# A helical minibinder against the copper chaperone PCu(A)C

The target is the copper chaperone PCu(A)C from Nisaea, or possibly one domain of it. The site combines strands and loops, with exposed hydrophobic side chains lying among acidic and polar ones.

Target sequence: MRLDVIKGKPALRAGLAIFASLMFSEDFGDANADISKDVFDAISIEQLSVEPATQGASARVKFAIENESGQPLTLTGVSSGTASSGALRLRFPITGMSPVPELAILDRERLDLGTSHVEAVLLDVREPISHGDTVHLTLHFRSFSIPVVAHAHP

Starting binder, 75 residues: MKLIAEILEIIREDFPNPYWAFKVLLEFYKDKITEEEARAIKQLIRDAVKEKLLSEDSAYRLYQYIKEILEERRQ

At the outset, the binder's helix 1 lies along the target loop containing F92 and P93, and the binder loop that follows meets target H117. Helix 2 covers target L90 and L111 and, with helix 4, reaches target E109.

All structures and outcomes here are predictions, with no measured affinity behind them. Each candidate is made from the best design so far, the reference, and compared with it. Changes are always in the binder.

## Helix 1 and the target's F92 loop

The first candidate carries E6→Q, E13→R and F15→L, and its predicted affinity is lower. In the reference, E6 hydrogen-bonds to target I94 and T95, E13 hydrogen-bonds to target H117, and F15 rests against target S116 and H117. The candidate cannot be placed reliably on the target, and any of the changes could be responsible.

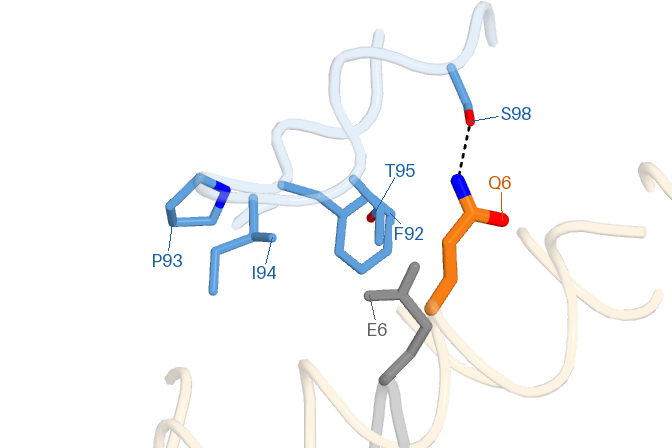
E6→Q beside target F92, I94 and T95, with the old side chain gray, the new one orange and target residues blue. The close-ups each come from a single predicted structure, whose polar contacts are dashed; only those that persist from model to model count as bonds in the text.

E6→K with F28→V gives a better predicted binder, which becomes the reference. The pose shifts. K6 still lies against target F92, but now hydrogen-bonds to target S98 and the backbone of T95 and G96, while binder E9 takes over the bond to the target's I94 backbone. Position 28 moves from target F92 to V100, and helix 1 loses contact with target P93. Lysine suits such a spot, with a hydrocarbon stem for the ring and an amine for nearby oxygens, though the gain belongs to the pair.

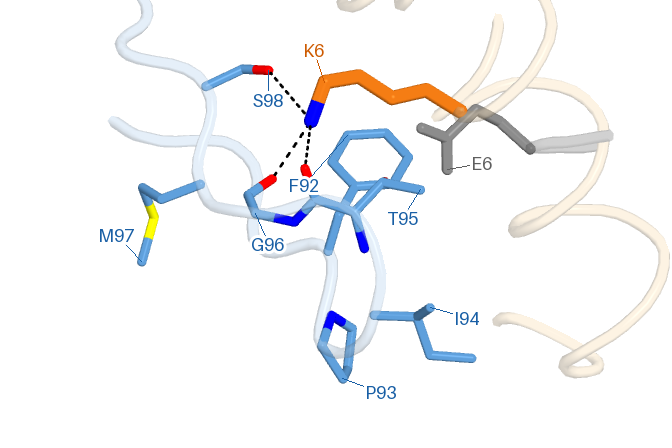
E6→K with target residues F92 through S98.

Combining E9→G, I10→L and F15→L is predicted to be strongly deleterious, and no convincing complex forms. All of the original side chains touch target F92, and E9 also bonds to target I94 and T95. Glycine cannot make those side-chain bonds and may loosen the helix too.

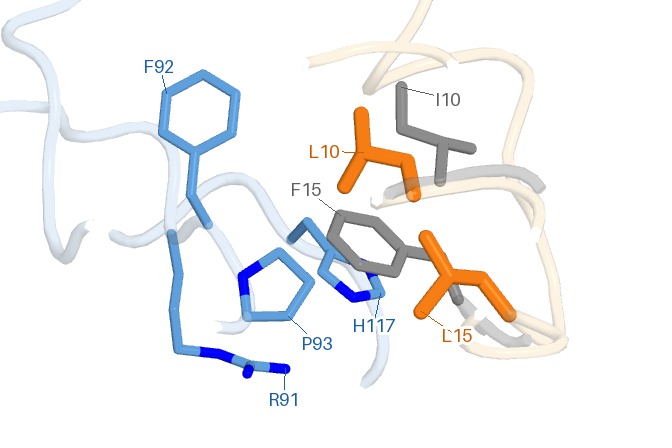
F15→L and I10→L near target F92, P93 and H117.

With K6→V alone, predicted affinity is much lower, and the binder has no well-defined position. Valine can neither reach as far as lysine nor donate its hydrogen bonds to target T95, G96 and S98. It is also less comfortable in a helix, so hydrophobicity alone seems insufficient here.

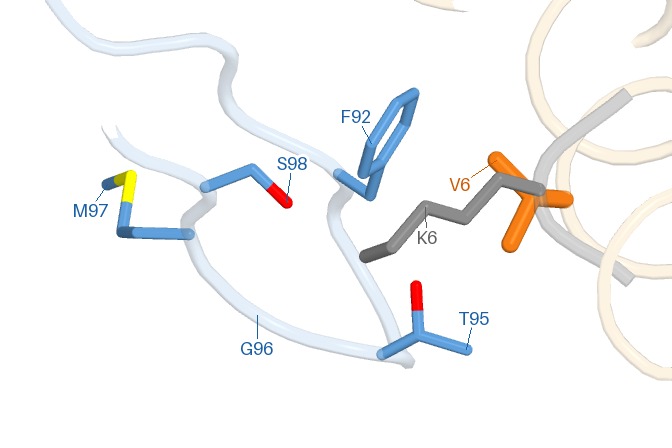
K6→V beside target F92, T95, G96 and S98.

## Helix 2 and the target surface around L90

The candidate with E9→Q, A21→V and K23→F is far inferior by the score. In the reference, K23 forms a salt bridge with target E109 and a hydrogen bond to the target's A104 backbone, and phenylalanine can do neither. That may explain why the docking becomes uncertain, but E9 also loses its charge, and A21, which only grazes target L90, grows bulkier.

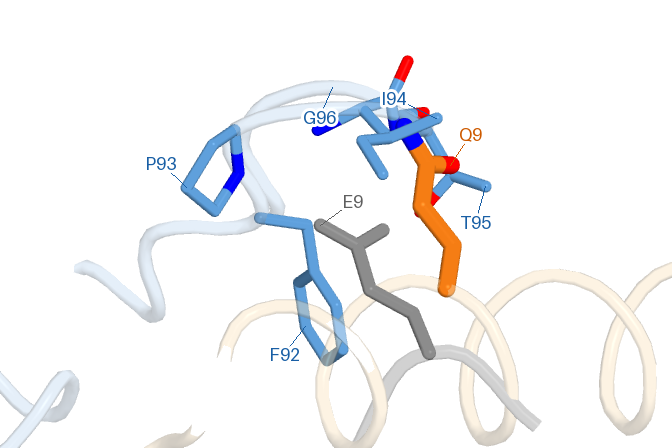
E9→Q near target F92, I94 and T95, with the candidate laid onto the earlier pose.

F15→L, V24→L and L25→S together make a much poorer predicted binder, with no dependable pose. Binder V24 sits among target L90, V100, L103 and V118, where leucine may be too large. Serine at 25 would put a hydroxyl where leucine covers target L90 and F92, and the ring at 15 is lost as well.

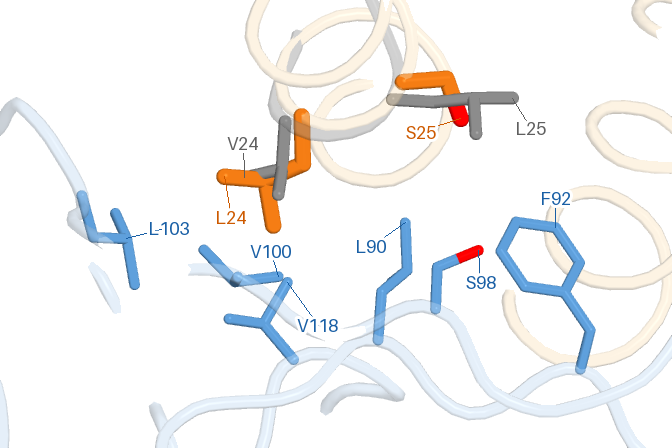
V24→L and L25→S among target L90, F92, V100, L103 and V118, with the candidate laid onto the earlier pose.

The single change E27→S is predicted to be beneficial and is carried forward. Binder E27 sits close to target E102, acid against acid, whereas serine is neutral and only brushes it. Relief of that repulsion is the likely reason. Binder K6 also gains a hydrogen bond to target T95.

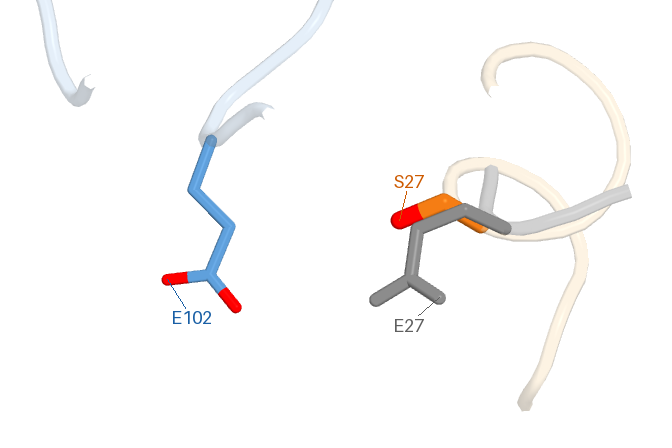
E27→S next to target E102.

Predicted affinity is far lower for K6→I, A21→V and Y63→F, which leave the binding mode unresolved. Isoleucine, like valine earlier, cannot replace the bonds from K6 to target T95 and G96. Binder A21 has only a marginal contact with target L90 and Y63 has no steady one, so position 6 is the natural suspect, though it is not isolated.

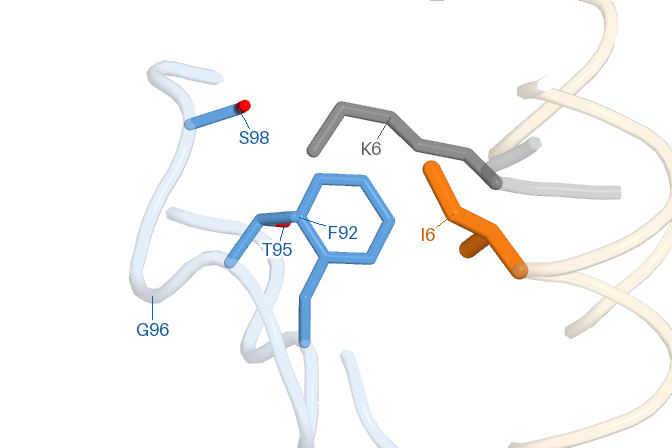
K6→I beside target F92, T95, G96 and S98.

## Helix 1 and its neighbours in the bundle

I4→V in helix 1 with Y65→Q in helix 4 is much inferior by the score. Neither position has a steady contact with the target, before or after. Even so, binder K6 loses its bonds to target T95 and G96, and binder E9 and E13 settle onto target P93. Altered packing within the binder may move helix 1, but the contacts do not establish a cause.

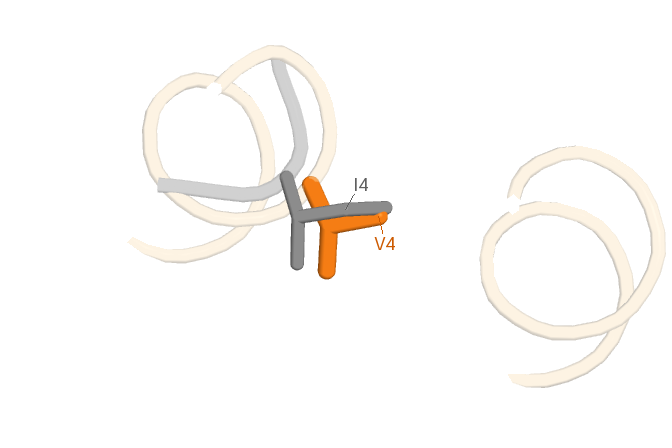
I4→V, with no target residue close enough to be drawn.

On its own, E9→M is predicted to be strongly deleterious, and the complex is no longer modelled with confidence. Methionine could still cover target F92, but cannot reproduce the glutamate's hydrogen bonds to target I94 and T95. This particular reference appears to depend on them.

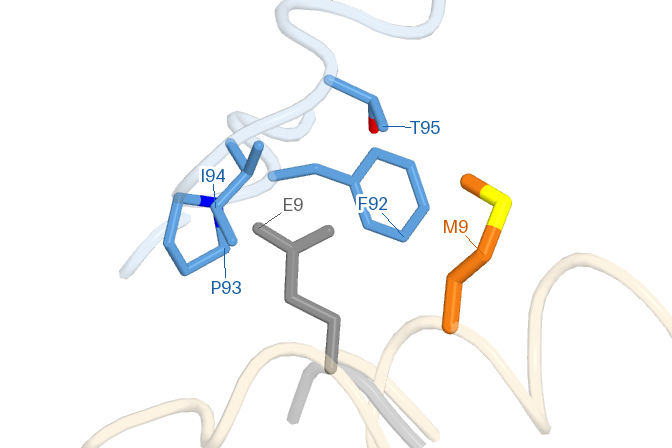
E9→M near target F92, P93, I94 and T95.

Y19→K, A21→Y and K23→R, all in helix 2, yield a far poorer predicted binder. Locally they look attractive: K19 and R23 both form salt bridges to target E109, and Y21 packs against target L90, F92, P93 and H117, hydrogen-bonding to H117 and the R91 backbone. However, binder W20 loses contact with target A104 and I105, along with its bond to the R110 backbone, and binder K30 approaches the like-charged target R142. The bulky tyrosine may lever the helix out of place.

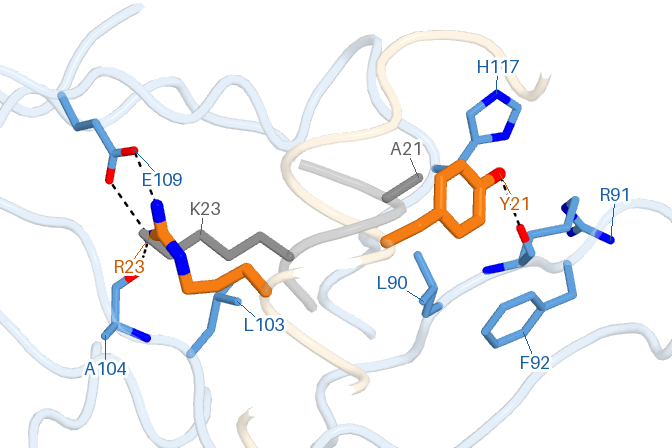
K23→R and A21→Y among target L90, F92, A104, E109 and H117.

For E9→Q with F15→L, predicted affinity is again much lower, and no trustworthy pose emerges. Glutamine may not match the glutamate's bonds to target I94 and T95, and leucine lacks the flat ring that meets target F92 and H117. Every candidate with F15→L has fared worse, but always with other changes present.

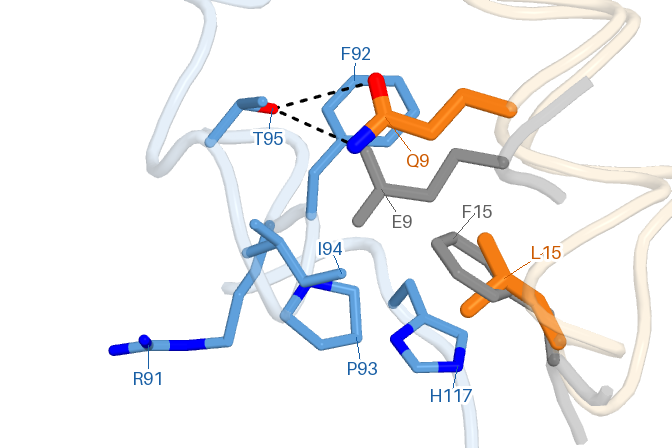
E9→Q and F15→L near target F92, I94, T95 and H117.

## Helices 2 and 4 and the target surface around E109

L26→F is predicted to be neutral, so the reference stays. Neither side chain at this helix 2 position touches the target consistently. Binder Y19 loses its packing on target E109, R61 its salt bridge to the same residue, and W20 its contact with target A104, all at little apparent cost.

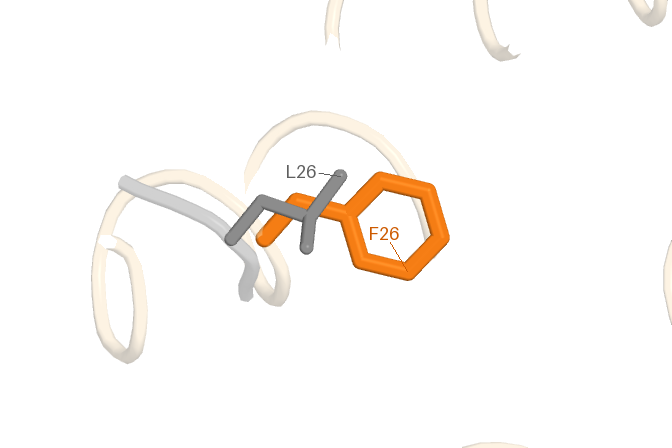
L26→F, with no target residue near enough to show.

R61→K leaves predicted affinity about the same and is not kept. Either residue forms a salt bridge from helix 4 to target E109, which suggests that the guanidinium group offers nothing special here.

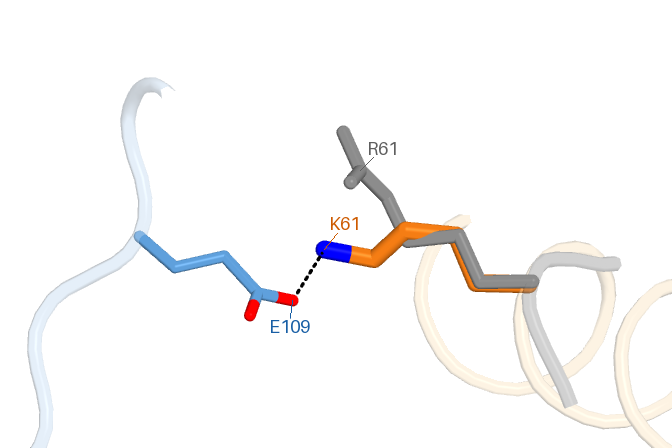
R61→K beside target E109.

The combination D14→E, V24→A and R61→K is superior by the score and becomes the reference. Alanine at 24 retains only target V100 from the valine's hydrophobic neighbours, while binder K23 gains packing on target L103 and A104, and F15 on target P93. K61 keeps its salt bridge and adds contact with target L106; E14, like D14, has no steady partner. A smaller residue at 24 may let helix 2 settle closer. R61→K was neutral alone, but the credit cannot be assigned to a single change.

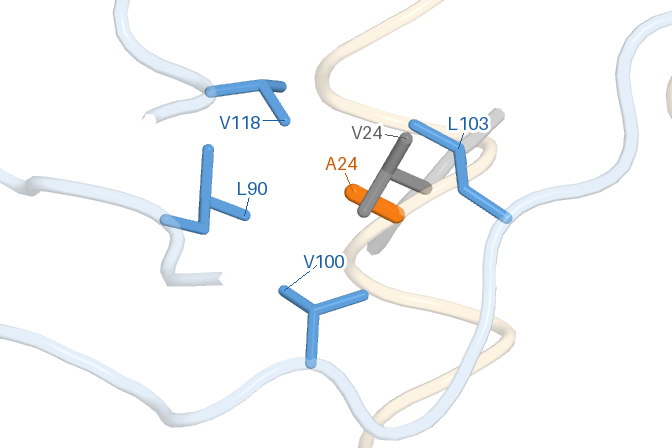
V24→A among target L90, V100, L103 and V118.

With I7→A, E9→M and W20→L, predicted affinity is higher, and all are carried forward. W20 had spread across target L103, I105 and E109 through L111, bonding to the R110 backbone. Leucine gives up that bond and packs on target L103, L111 and V118, a purely aliphatic patch. Binder A24 now reaches target L90, and K6 exchanges target T95 for S98. M9 keeps only the contact with target F92, and position 7 has no steady contact. Since E9→M was so costly alone, the changes made since or alongside it presumably reduce the need for the glutamate's bonds.

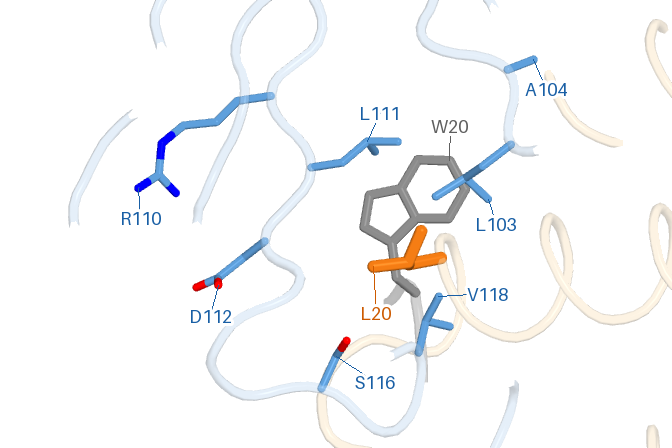
W20→L among target L103, R110, L111 and V118.

F15→Q, K23→E and K61→N are together predicted to be highly deleterious, with no clear docking. Both lysines that pair with target E109 are gone, and E23 would bring a negative charge toward it. Glutamine at 15 also replaces the ring against target F92, P93 and H117, so charge and packing probably both suffer.

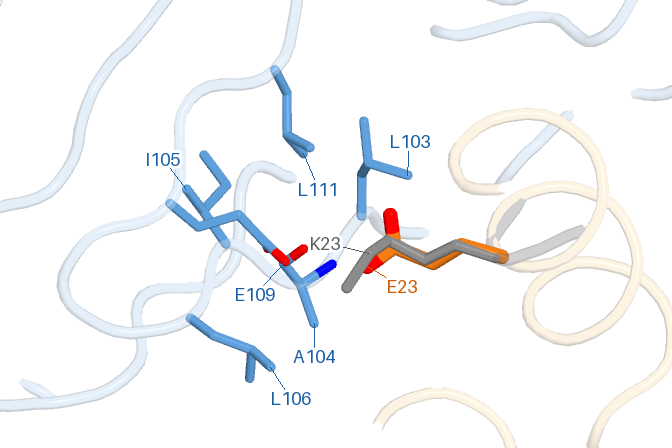
K23→E near target L103, A104, E109 and L111, with the candidate laid onto the earlier pose.

I4→V, Y63→I and L70→M are roughly level with the reference by the score and are not adopted. None of these positions holds a steady contact with the target. That I4→V is tolerated here points toward Y65→Q in the earlier loss, although the backgrounds differ.

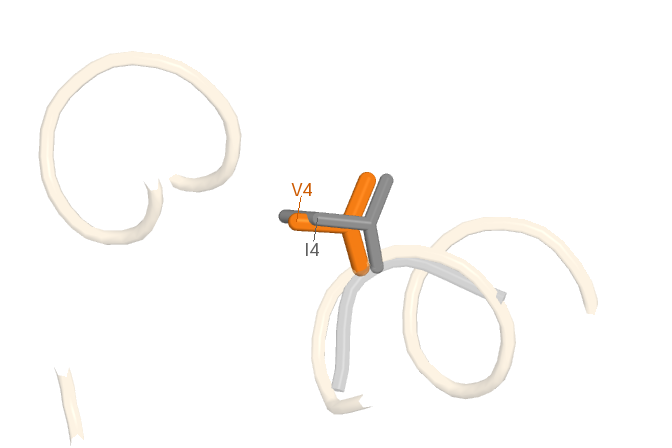
I4→V with the old binder laid onto the new pose and no target residue close enough to be drawn.

## What the target asks of a binder

The best design carries E6→K, I7→A, E9→M, D14→E, W20→L, V24→A, E27→S, F28→V and R61→K. It is a far better predicted binder than the start, and its interface is modelled with confidence.

Final sequence: MKLIAKALMIIREEFPNPYLAFKALLSVYKDKITEEEARAIKQLIRDAVKEKLLSEDSAYKLYQYIKEILEERRQ

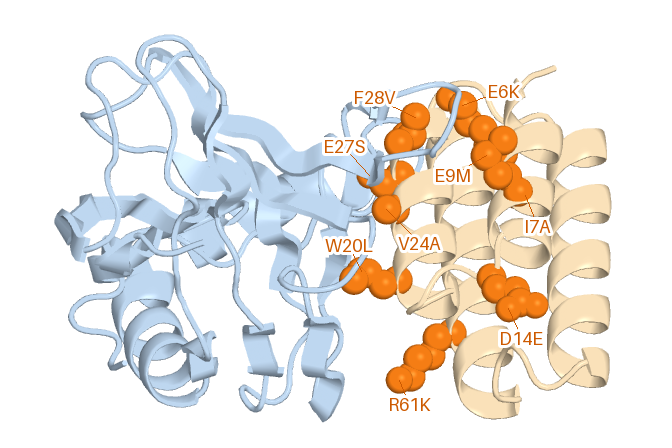
The whole final complex, with the target pale blue, the binder pale orange and side chains that differ from the start as orange spheres.

The predictions favor compact aliphatic side chains on helix 2. Binder L20, A24, L25 and V28 together cover target L90, V100, L103, L111 and V118. Candidates with bulkier residues at 21 or 24 fare poorly, though none tests that alone.

Around target F92, they favor lysine at binder position 6, which both packs and hydrogen-bonds, and retention of the ring at 15, which also meets target P93 and H117. Position 9 depends on context: methionine is accepted in the final design but very costly in an earlier one that uses the glutamate's hydrogen bonds.

Along the acidic edge, they favor positive charges at binder 23 and 61 facing target E109, with Y19 hydrogen-bonding alongside. Near target E102, the binder has neutral S27 and a salt bridge from K30. The predictions argue against acids facing either glutamate, against branched hydrophobic residues at 6, and against assuming that extra contacts help or that positions away from the interface are free to change.